Interviewer: The target is a bacterial restriction system protein with an Mrr-like N-terminal domain: MAIPDFQSTMLPLLQFAGDGKEHSLRESIDALADHFRLTEAERKELLPSGYQPILDNRVSWARTYLTRAGLLKSTRRGHYAIADLGRQVLAENPDRLSTRFLMQFEAFREFHTTRRDRSASESVATEEKENQSITPEESLESAYERLREELANEILQQVKAMS

The starting binder is a nanobody, numbered sequentially along its chain: QVQLQESGGGLVQAGGSLRLSCAAAGRTSGIISMGWFRQAPGKEREFVGTMNMEDGTTYYADSVKGRFIISRDNAKNTVYLQMNSLKPEDTAVYYCAALVRLPGSVLQRYYWGQGTQVTVSS

Modelled complex:
């Protein structure tokens, strides 16, 4: 199975926390990798920058989103547990959690609006599309790759013009 | 499949006590936790409390801490909710809920009882 996108990791992460116990981020990543039946290669596949594994990045942001929505709560550094609101959401047996779904929570709207305002002056159409399905790190790396490709094409056109 | 049956609801005066029971039947081996939610008229269901069935650890909503106690039988197929010092705002339909893990997965699904009415009069 392919590595799940960021939004596809949110419901399984909340479900994993459903036992009420405190969990670490690493524990959660491993559990979700097992759930999605990822191969060893898929679990280790890195962002283009080499900064971290793709799955690790996506699960880390899913935890952040769920925490900012009030569905998870931080208990101590690197650890979290399900909050009462998270239990109420799970109890509805949802089929999916999405960024749109999280917008119903006031705290999340404030977090999400502030983040979008900071980015509003850039490529709005591309950023909006990428923010719905990818993490900030993935968006940054996409933009960097596009810039590098444009520069390479510009250099190539200059070489062709000299010949 | 897990089936849940509540009992013990009724009418009680403020300051009184009630004890609810929930019996689980069917494929109970996947149950992670059993607990209670409640729903007052016109409100969404809210979490009351739950017990982790592996180690017996309990978790309670702030509104009921110190007043409600979850316990279980030796077979771990029945949980109880002892409700003490009841207030009119505790009036609701109380639902037993079981969180059940799907085999080989982190996926979990809630199963629900039919609910039992608790009414606290002043």
């Amino acid at each position: 199975m392919a590595i799940p996108d960021f939004q596809s990791t949110m419901l399984p992460l909340l479900q994993f926390a459903g036992d009420g116990k405190e969990h670490s981020l690493r524990e959660s990543i491993d559990a979700l990798a097992d759930h999605f039946r990822l191969t060893e290669a898929e679990r280790k596949e890195l962002l283009p920058s080499g900064y971290q594994p793709i799955l690790d990045n996506r699960v880390s942001w899913a935890r952040t989103y769920l925490t900012r929505a009030g569905l998870l709560k931080s208990t101590r550094r690197g650890h979290y547990a399900i909050a009462d609101l998270g239990r109420q959401v799970l109890a509805e047996n949802p089929d999916r959690l999405s960024t749109r779904f999280l917008m119903q929570f006031e705290a999340f709207r404030e977090f999400h609006t502030t983040r979008r305002d900071r980015s509003a002056s850039e490529s709005v159409a591309t950023e909006e599309k990428e923010n719905q399905s990818i993490t900030p790190e993935e968006s940054l790396e996409s933009a960097y790759e596009r810039l590098r490709e444009e520069l390479a094409n510009e250099i190539l056109q200059q070489v062709k013009a000299m010949s | 499949q897990v089936q849940l049956q509540e009992s013990g609801g009724g009418l009680v005066q403020a300051g009184g006590s009630l004890r609810l029971s929930c019996a689980a039947a069917g494929r109970t081996s996947g149950i992670i936790s059993m607990g209670w939610f409640r729903q007052a008229p016109g409100k969404e269901r809210e979490f009351v409390g739950t017990m982790n069935m592996e180690d017996g650890t309990t978790y309670y909503a702030d509104s009921v801490k110190g007043r409600f106690i979850i316990s279980r039988d030796n077979a771990k197929n029945t949980v109880y909710l002892q409700m003490n010092s009841l207030k009119p705002e505790d009036t609701a339909v109380y639902y037993c809920a079981a969180l059940v893990r799907l085999p080989g997965s982190v996926l979990q699904r809630y199963y629900w009882g039919q609910g039992t009415q608790v009414t606290v009069s002043s």

How does it sit?

Designer: Its CDR3 lies across the target's helical residues Gln15, Phe16, His35, Leu90 and Ala91, reaching Asn93 in a loop. CDR1 and CDR2 meet the target's loop from Asp19 to Lys21, while framework residues Phe37, Phe47 and Trp112 cover the target helix bearing Arg87, Gln88 and Ala91. All structures and outcomes here are computed from modeled complexes, not measured.

Interviewer: I need a binder at least as good as the start. Does R109S/Y110H, in CDR3, clear that bar?

Designer: No, it is predicted to fall far short. The binder's Arg109 rests against target Asn93, and its Tyr110 lies on target Leu90 and Ala91, with a backbone hydrogen bond to Asn93. The smaller replacements may cover that patch poorly, but the variant has no reliable pose to check.

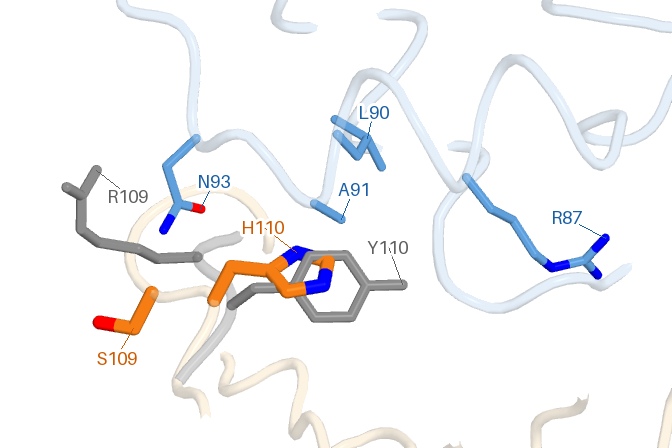
R109S/Y110H laid onto the earlier pose near target Leu90, Ala91 and Asn93, with old side chains gray, new ones orange and target residues blue. These views use one predicted model apiece and draw its polar contacts as dashes; the text counts only contacts that most of the models share.

Interviewer: Is D55E/Y110L a weaker or stronger partner?

Designer: Much weaker, the prediction suggests. Asp55 in CDR2 forms a salt bridge with target Lys21. Glutamate keeps that charge on a longer arm, while leucine at 110 gives up the aromatic ring. No dependable pose emerges, and either edit could be responsible.

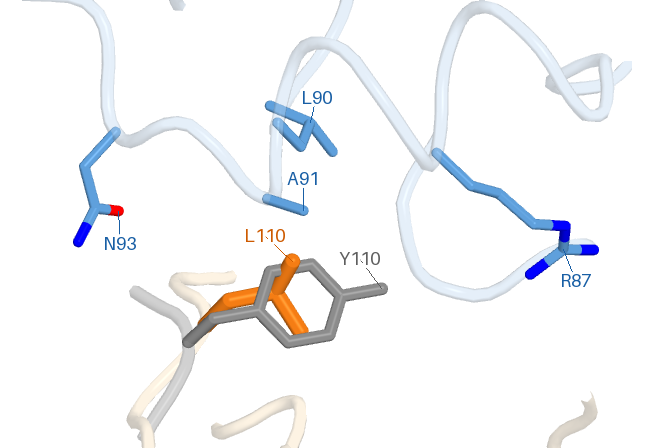
Y110L near target Arg87, Leu90, Ala91 and Asn93.

Interviewer: Does N52I weaken or strengthen binding?

Designer: It weakens predicted binding. Asn52 in CDR2 only grazes target Asp19 and Lys21, whereas isoleucine presses against Asp19. The added contact brings no benefit, perhaps because a hydrocarbon side chain shields a charged group from water without offering a hydrogen bond.

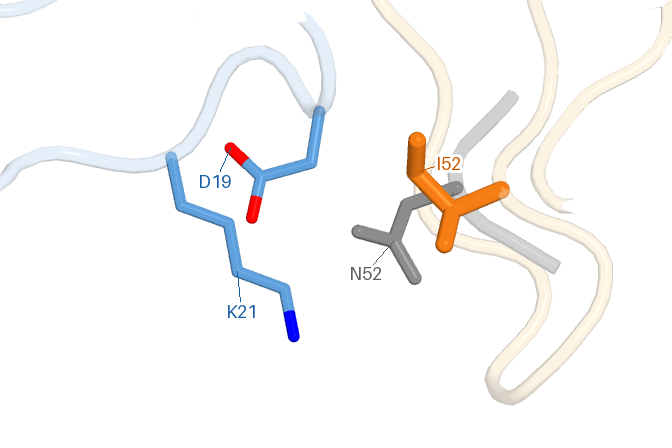
N52I beside target Asp19 and Lys21.

Interviewer: Does T50S/S105G at least match the starting design?

Designer: Yes, it is predicted to surpass it, and becomes the running best. Before and after, CDR2 position 50 just brushes target Arg87, and CDR3 position 105 just brushes target His35. The gains lie elsewhere: binder Tyr59 now contacts Arg87, and binder Val106 reaches target Pro12. Smaller side chains may let these neighbors settle closer, though neither edit can take the credit alone.

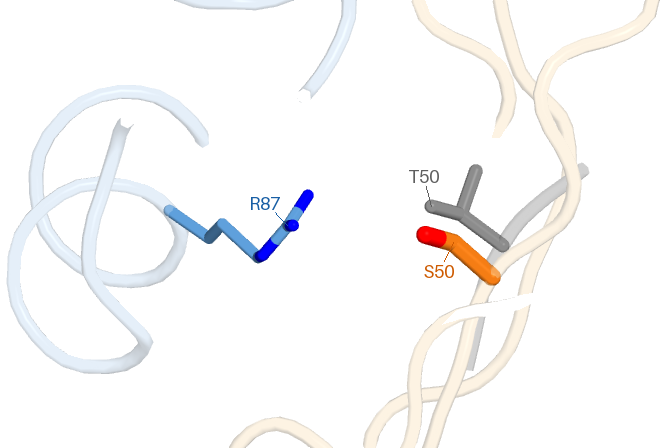
T50S beside target Arg87.

Interviewer: Would N52R/Y110F make a weaker or stronger partner?

Designer: A far weaker one, by prediction. In the running best, binder Asn52 hydrogen-bonds to the backbone of target Asp19, and arginine is much longer. Phenylalanine at 110 keeps the ring but drops the hydroxyl. With both changed and no trustworthy pose, I cannot say that the hydroxyl itself matters.

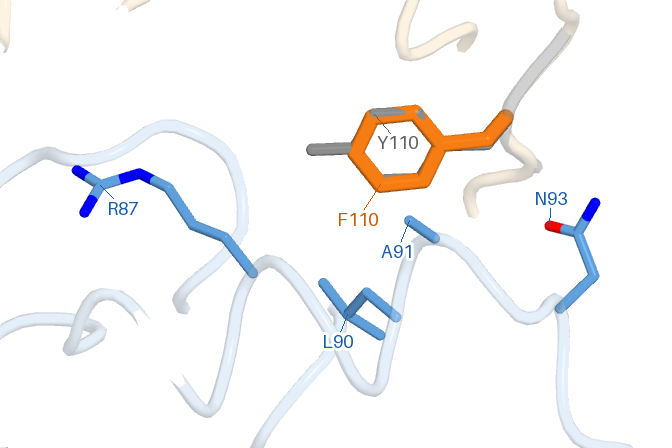
Y110F near target Arg87, Leu90, Ala91 and Asn93.

Interviewer: Does L107M/Y110R loosen or tighten binding?

Designer: It is expected to loosen it greatly. Leu107 in CDR3 leans on target His35, and methionine is a more flexible substitute. Arginine at 110 would bring a charge to the target's nonpolar Leu90 and Ala91. That seems a poor fit, but the model cannot place this variant with any certainty.

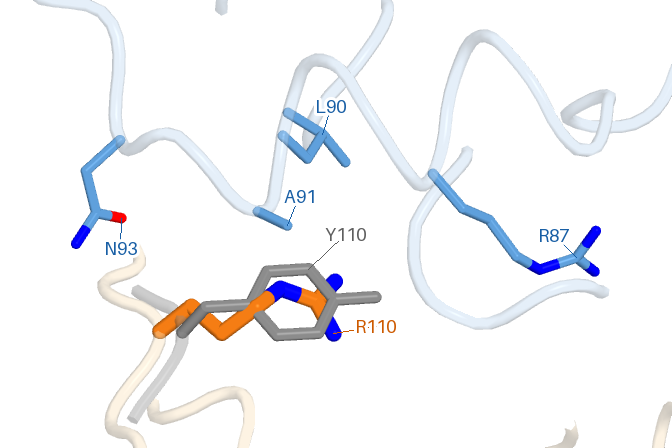
Y110R near target Arg87, Leu90, Ala91 and Asn93.

Interviewer: With the running best as the bar, does S33T clear it?

Designer: Yes, it is predicted to do better, and is carried forward. Ser33 in CDR1 has no consistent contact with the target, but threonine sits against target Asp19. Its extra methyl group probably fills a small gap while the hydroxyl keeps the position polar.

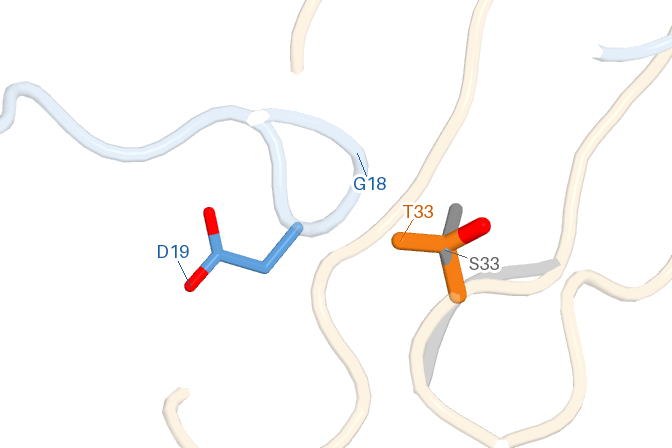
S33T beside target Gly18 and Asp19.

Interviewer: Is L107A/Q108D a weaker or stronger partner?

Designer: Far weaker, it appears from the model. Alanine at 107 hardly reaches target His35, where leucine fits snugly. Gln108, also in CDR3, lies against target Gln15 and hydrogen-bonds with it, including to its backbone; aspartate only skims it. Binder Thr33 also loses target Asp19, suggesting that the disturbance spreads beyond CDR3.

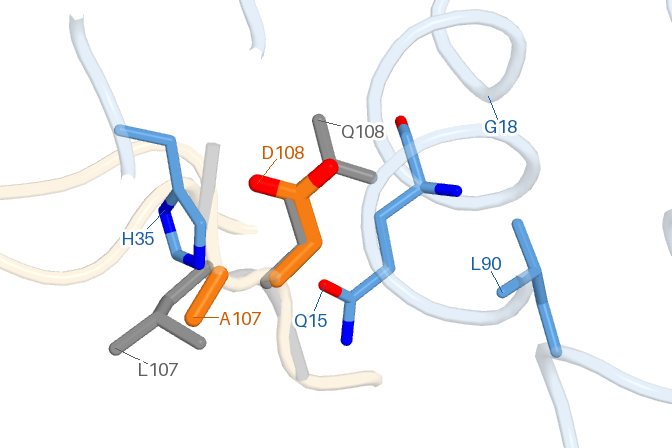
L107A/Q108D near target Gln15, Gly18, His35 and Leu90.

Interviewer: Does N52Y/Y110T weaken or strengthen binding?

Designer: It sharply weakens predicted binding. Tyrosine at binder position 52 trades the hydrogen bond to target Asp19 for contact with Asp19 and Lys21. Threonine at 110 keeps target Ala91 and the backbone bond to Asn93, but loses Leu90. Elsewhere, binder Phe47 stops packing against target Gln88, and hydrogen bonds from binder Val106 to target His35 and from binder Gln108 to the target's Gln15 backbone disappear. The whole fit seems to slacken.

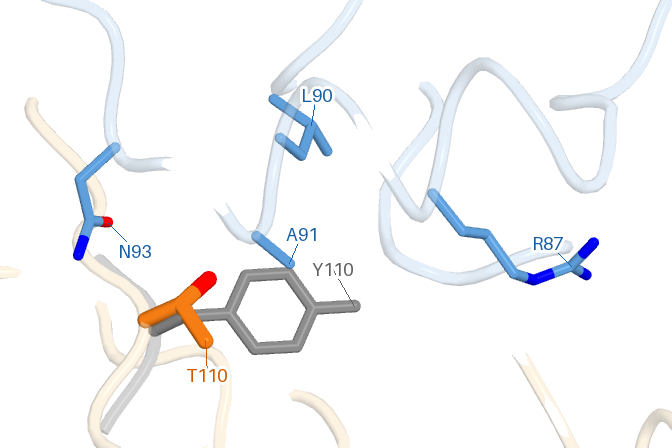
Y110T near target Arg87, Leu90, Ala91 and Asn93.

Interviewer: Is S50T/R109V at least as good as the running best?

Designer: No, it is predicted to fall well short. Restoring threonine at binder position 50 leaves the same faint contact with target Arg87, and valine at 109 keeps little of arginine's contact with target Asn93. Those small changes don't explain so large a drop.

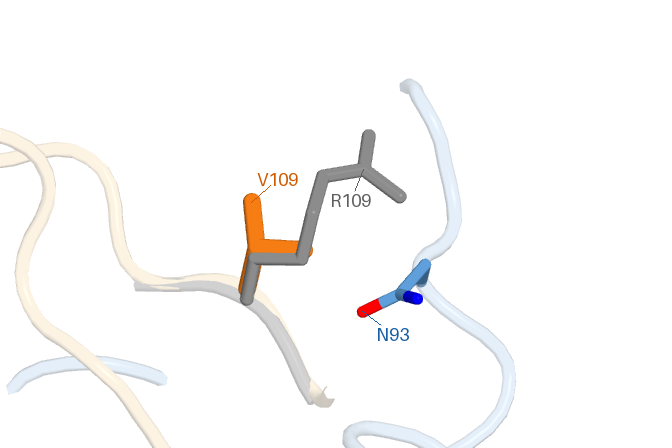
R109V beside target Asn93.

Interviewer: Does T33A give a weaker or stronger partner?

Designer: Weaker, the model indicates. Alanine loses the contact that binder Thr33 makes with target Asp19. Serine lacks it too, so threonine's branched shape seems to be what reaches the loop.

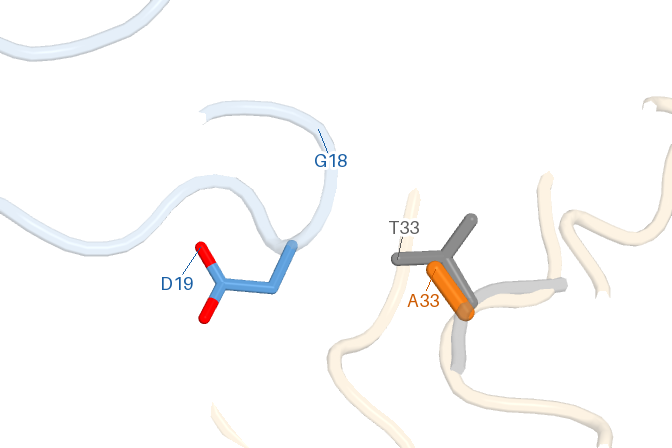
T33A beside target Gly18 and Asp19.

Interviewer: Does Y59R/Y110W hurt or help binding?

Designer: It is predicted to hurt badly. Tyr59 in CDR2 lies against target Gly20 and Arg87 and hydrogen-bonds to the Gly20 backbone. Arginine there could repel Arg87, while tryptophan may be too bulky at 110. Both ideas are conjecture, since no convincing pose emerges.

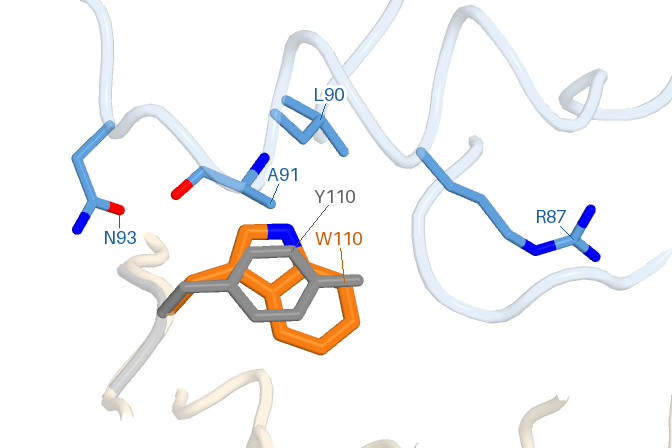
Y110W laid onto the earlier pose near target Arg87, Leu90, Ala91 and Asn93.

Interviewer: Does I32L hold up against the running best?

Designer: No, it falls short in the prediction. Ile32 in CDR1 rests on target Asp19, and leucine makes no lasting contact. The two are isomers, so the difference probably lies in shape: isoleucine branches nearer the backbone.

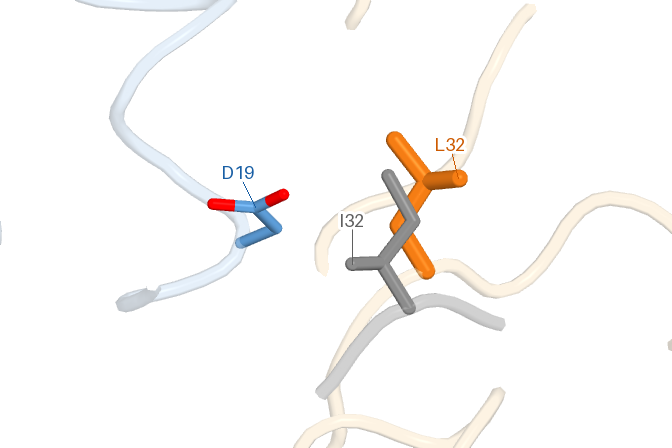
I32L beside target Asp19.

Interviewer: Is L99N/Q108T a weaker or stronger partner?

Designer: Stronger, by prediction, and it becomes the running best. Leu99 in CDR3 sits against target Gly18, whereas asparagine hydrogen-bonds to that glycine's backbone. Threonine at 108 gives up glutamine's side-chain contacts with target Gln15 but keeps the bond made by its own backbone. Binder Val106 also gains target Ala31. A polar partner plausibly suits the exposed backbone at Gly18, but the edits share the credit.

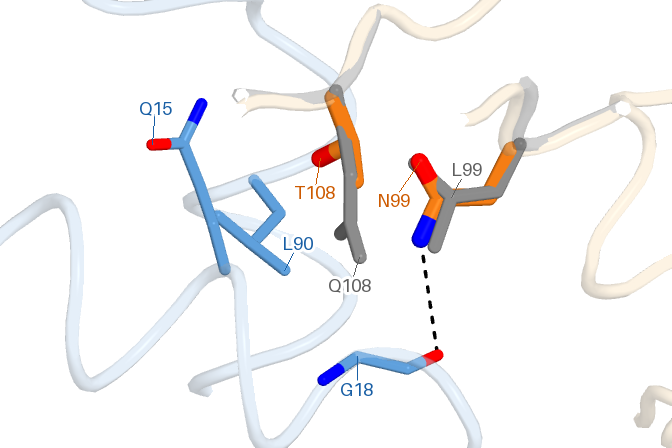
L99N/Q108T near target Gln15, Gly18 and Leu90.

Interviewer: Does R109Q weaken or strengthen binding?

Designer: Neither; predicted binding is about steady, and the running best keeps Arg109. Glutamine only brushes target Asn93, so neither arginine's charge nor its closer contact seems essential. Losing that contact is therefore unlikely to explain the S50T/R109V result by itself.

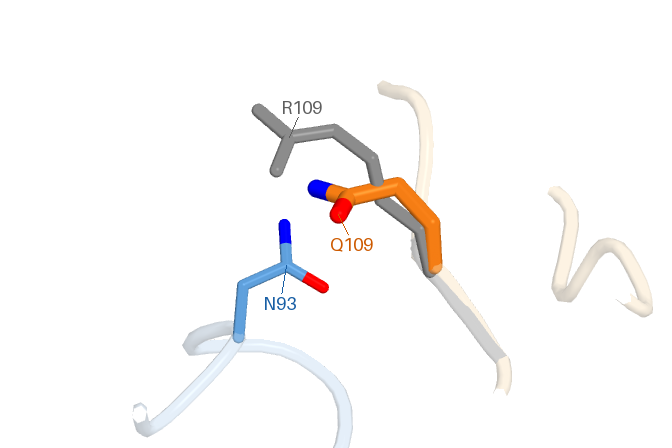
R109Q beside target Asn93.

Interviewer: Which design is best overall?

Designer: The one carrying S33T/T50S/L99N/S105G/Q108T. It is predicted to bind far better than the start, with a confidently modeled interface: QVQLQESGGGLVQAGGSLRLSCAAAGRTSGIITMGWFRQAPGKEREFVGSMNMEDGTTYYADSVKGRFIISRDNAKNTVYLQMNSLKPEDTAVYYCAANVRLPGGVLTRYYWGQGTQVTVSS

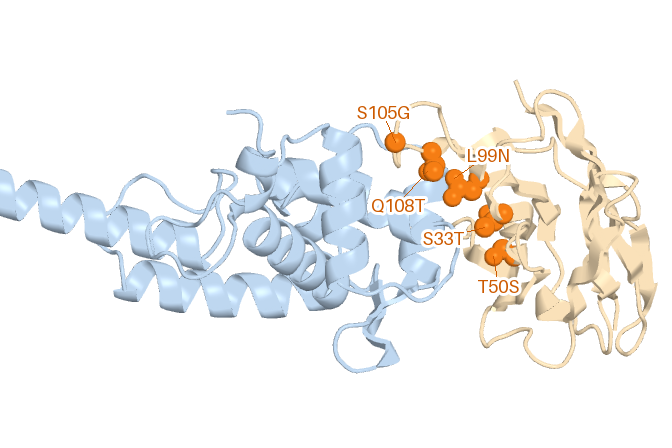
The final complex, with the target pale blue, the binder pale orange and side chains that differ from the start as orange spheres.

Interviewer: What does this target want from a binder?

Designer: Around the target's Gly18 to Lys21, the predictions favor precise shape and polar partners for the backbone. That means branched Ile32 and Thr33 on the binder against Asp19, with Asn52, Tyr59 and Asn99 bonding to backbone atoms. Binder Glu54 supplies a negative charge for Lys21.

On the target's helices, they favor nonpolar and aromatic cover: binder Val106 and Leu107 around His35, and Phe37, Phe47, Tyr110 and Trp112 from Asp84 to Ala91, although the framework residues are never varied. Serine at binder position 50 and glycine at 105 do well together. Threonine can hold the backbone bond at 108, and 109 tolerates glutamine.

The predictions discourage leucine at 32, alanine at 33, bulkier residues at 52, and alanine at 107 combined with aspartate at 108. Every variant replacing Tyr110 fares far worse. Each also carries another edit, so the evidence is indirect, but it favors keeping that tyrosine over the target's Leu90 and Ala91.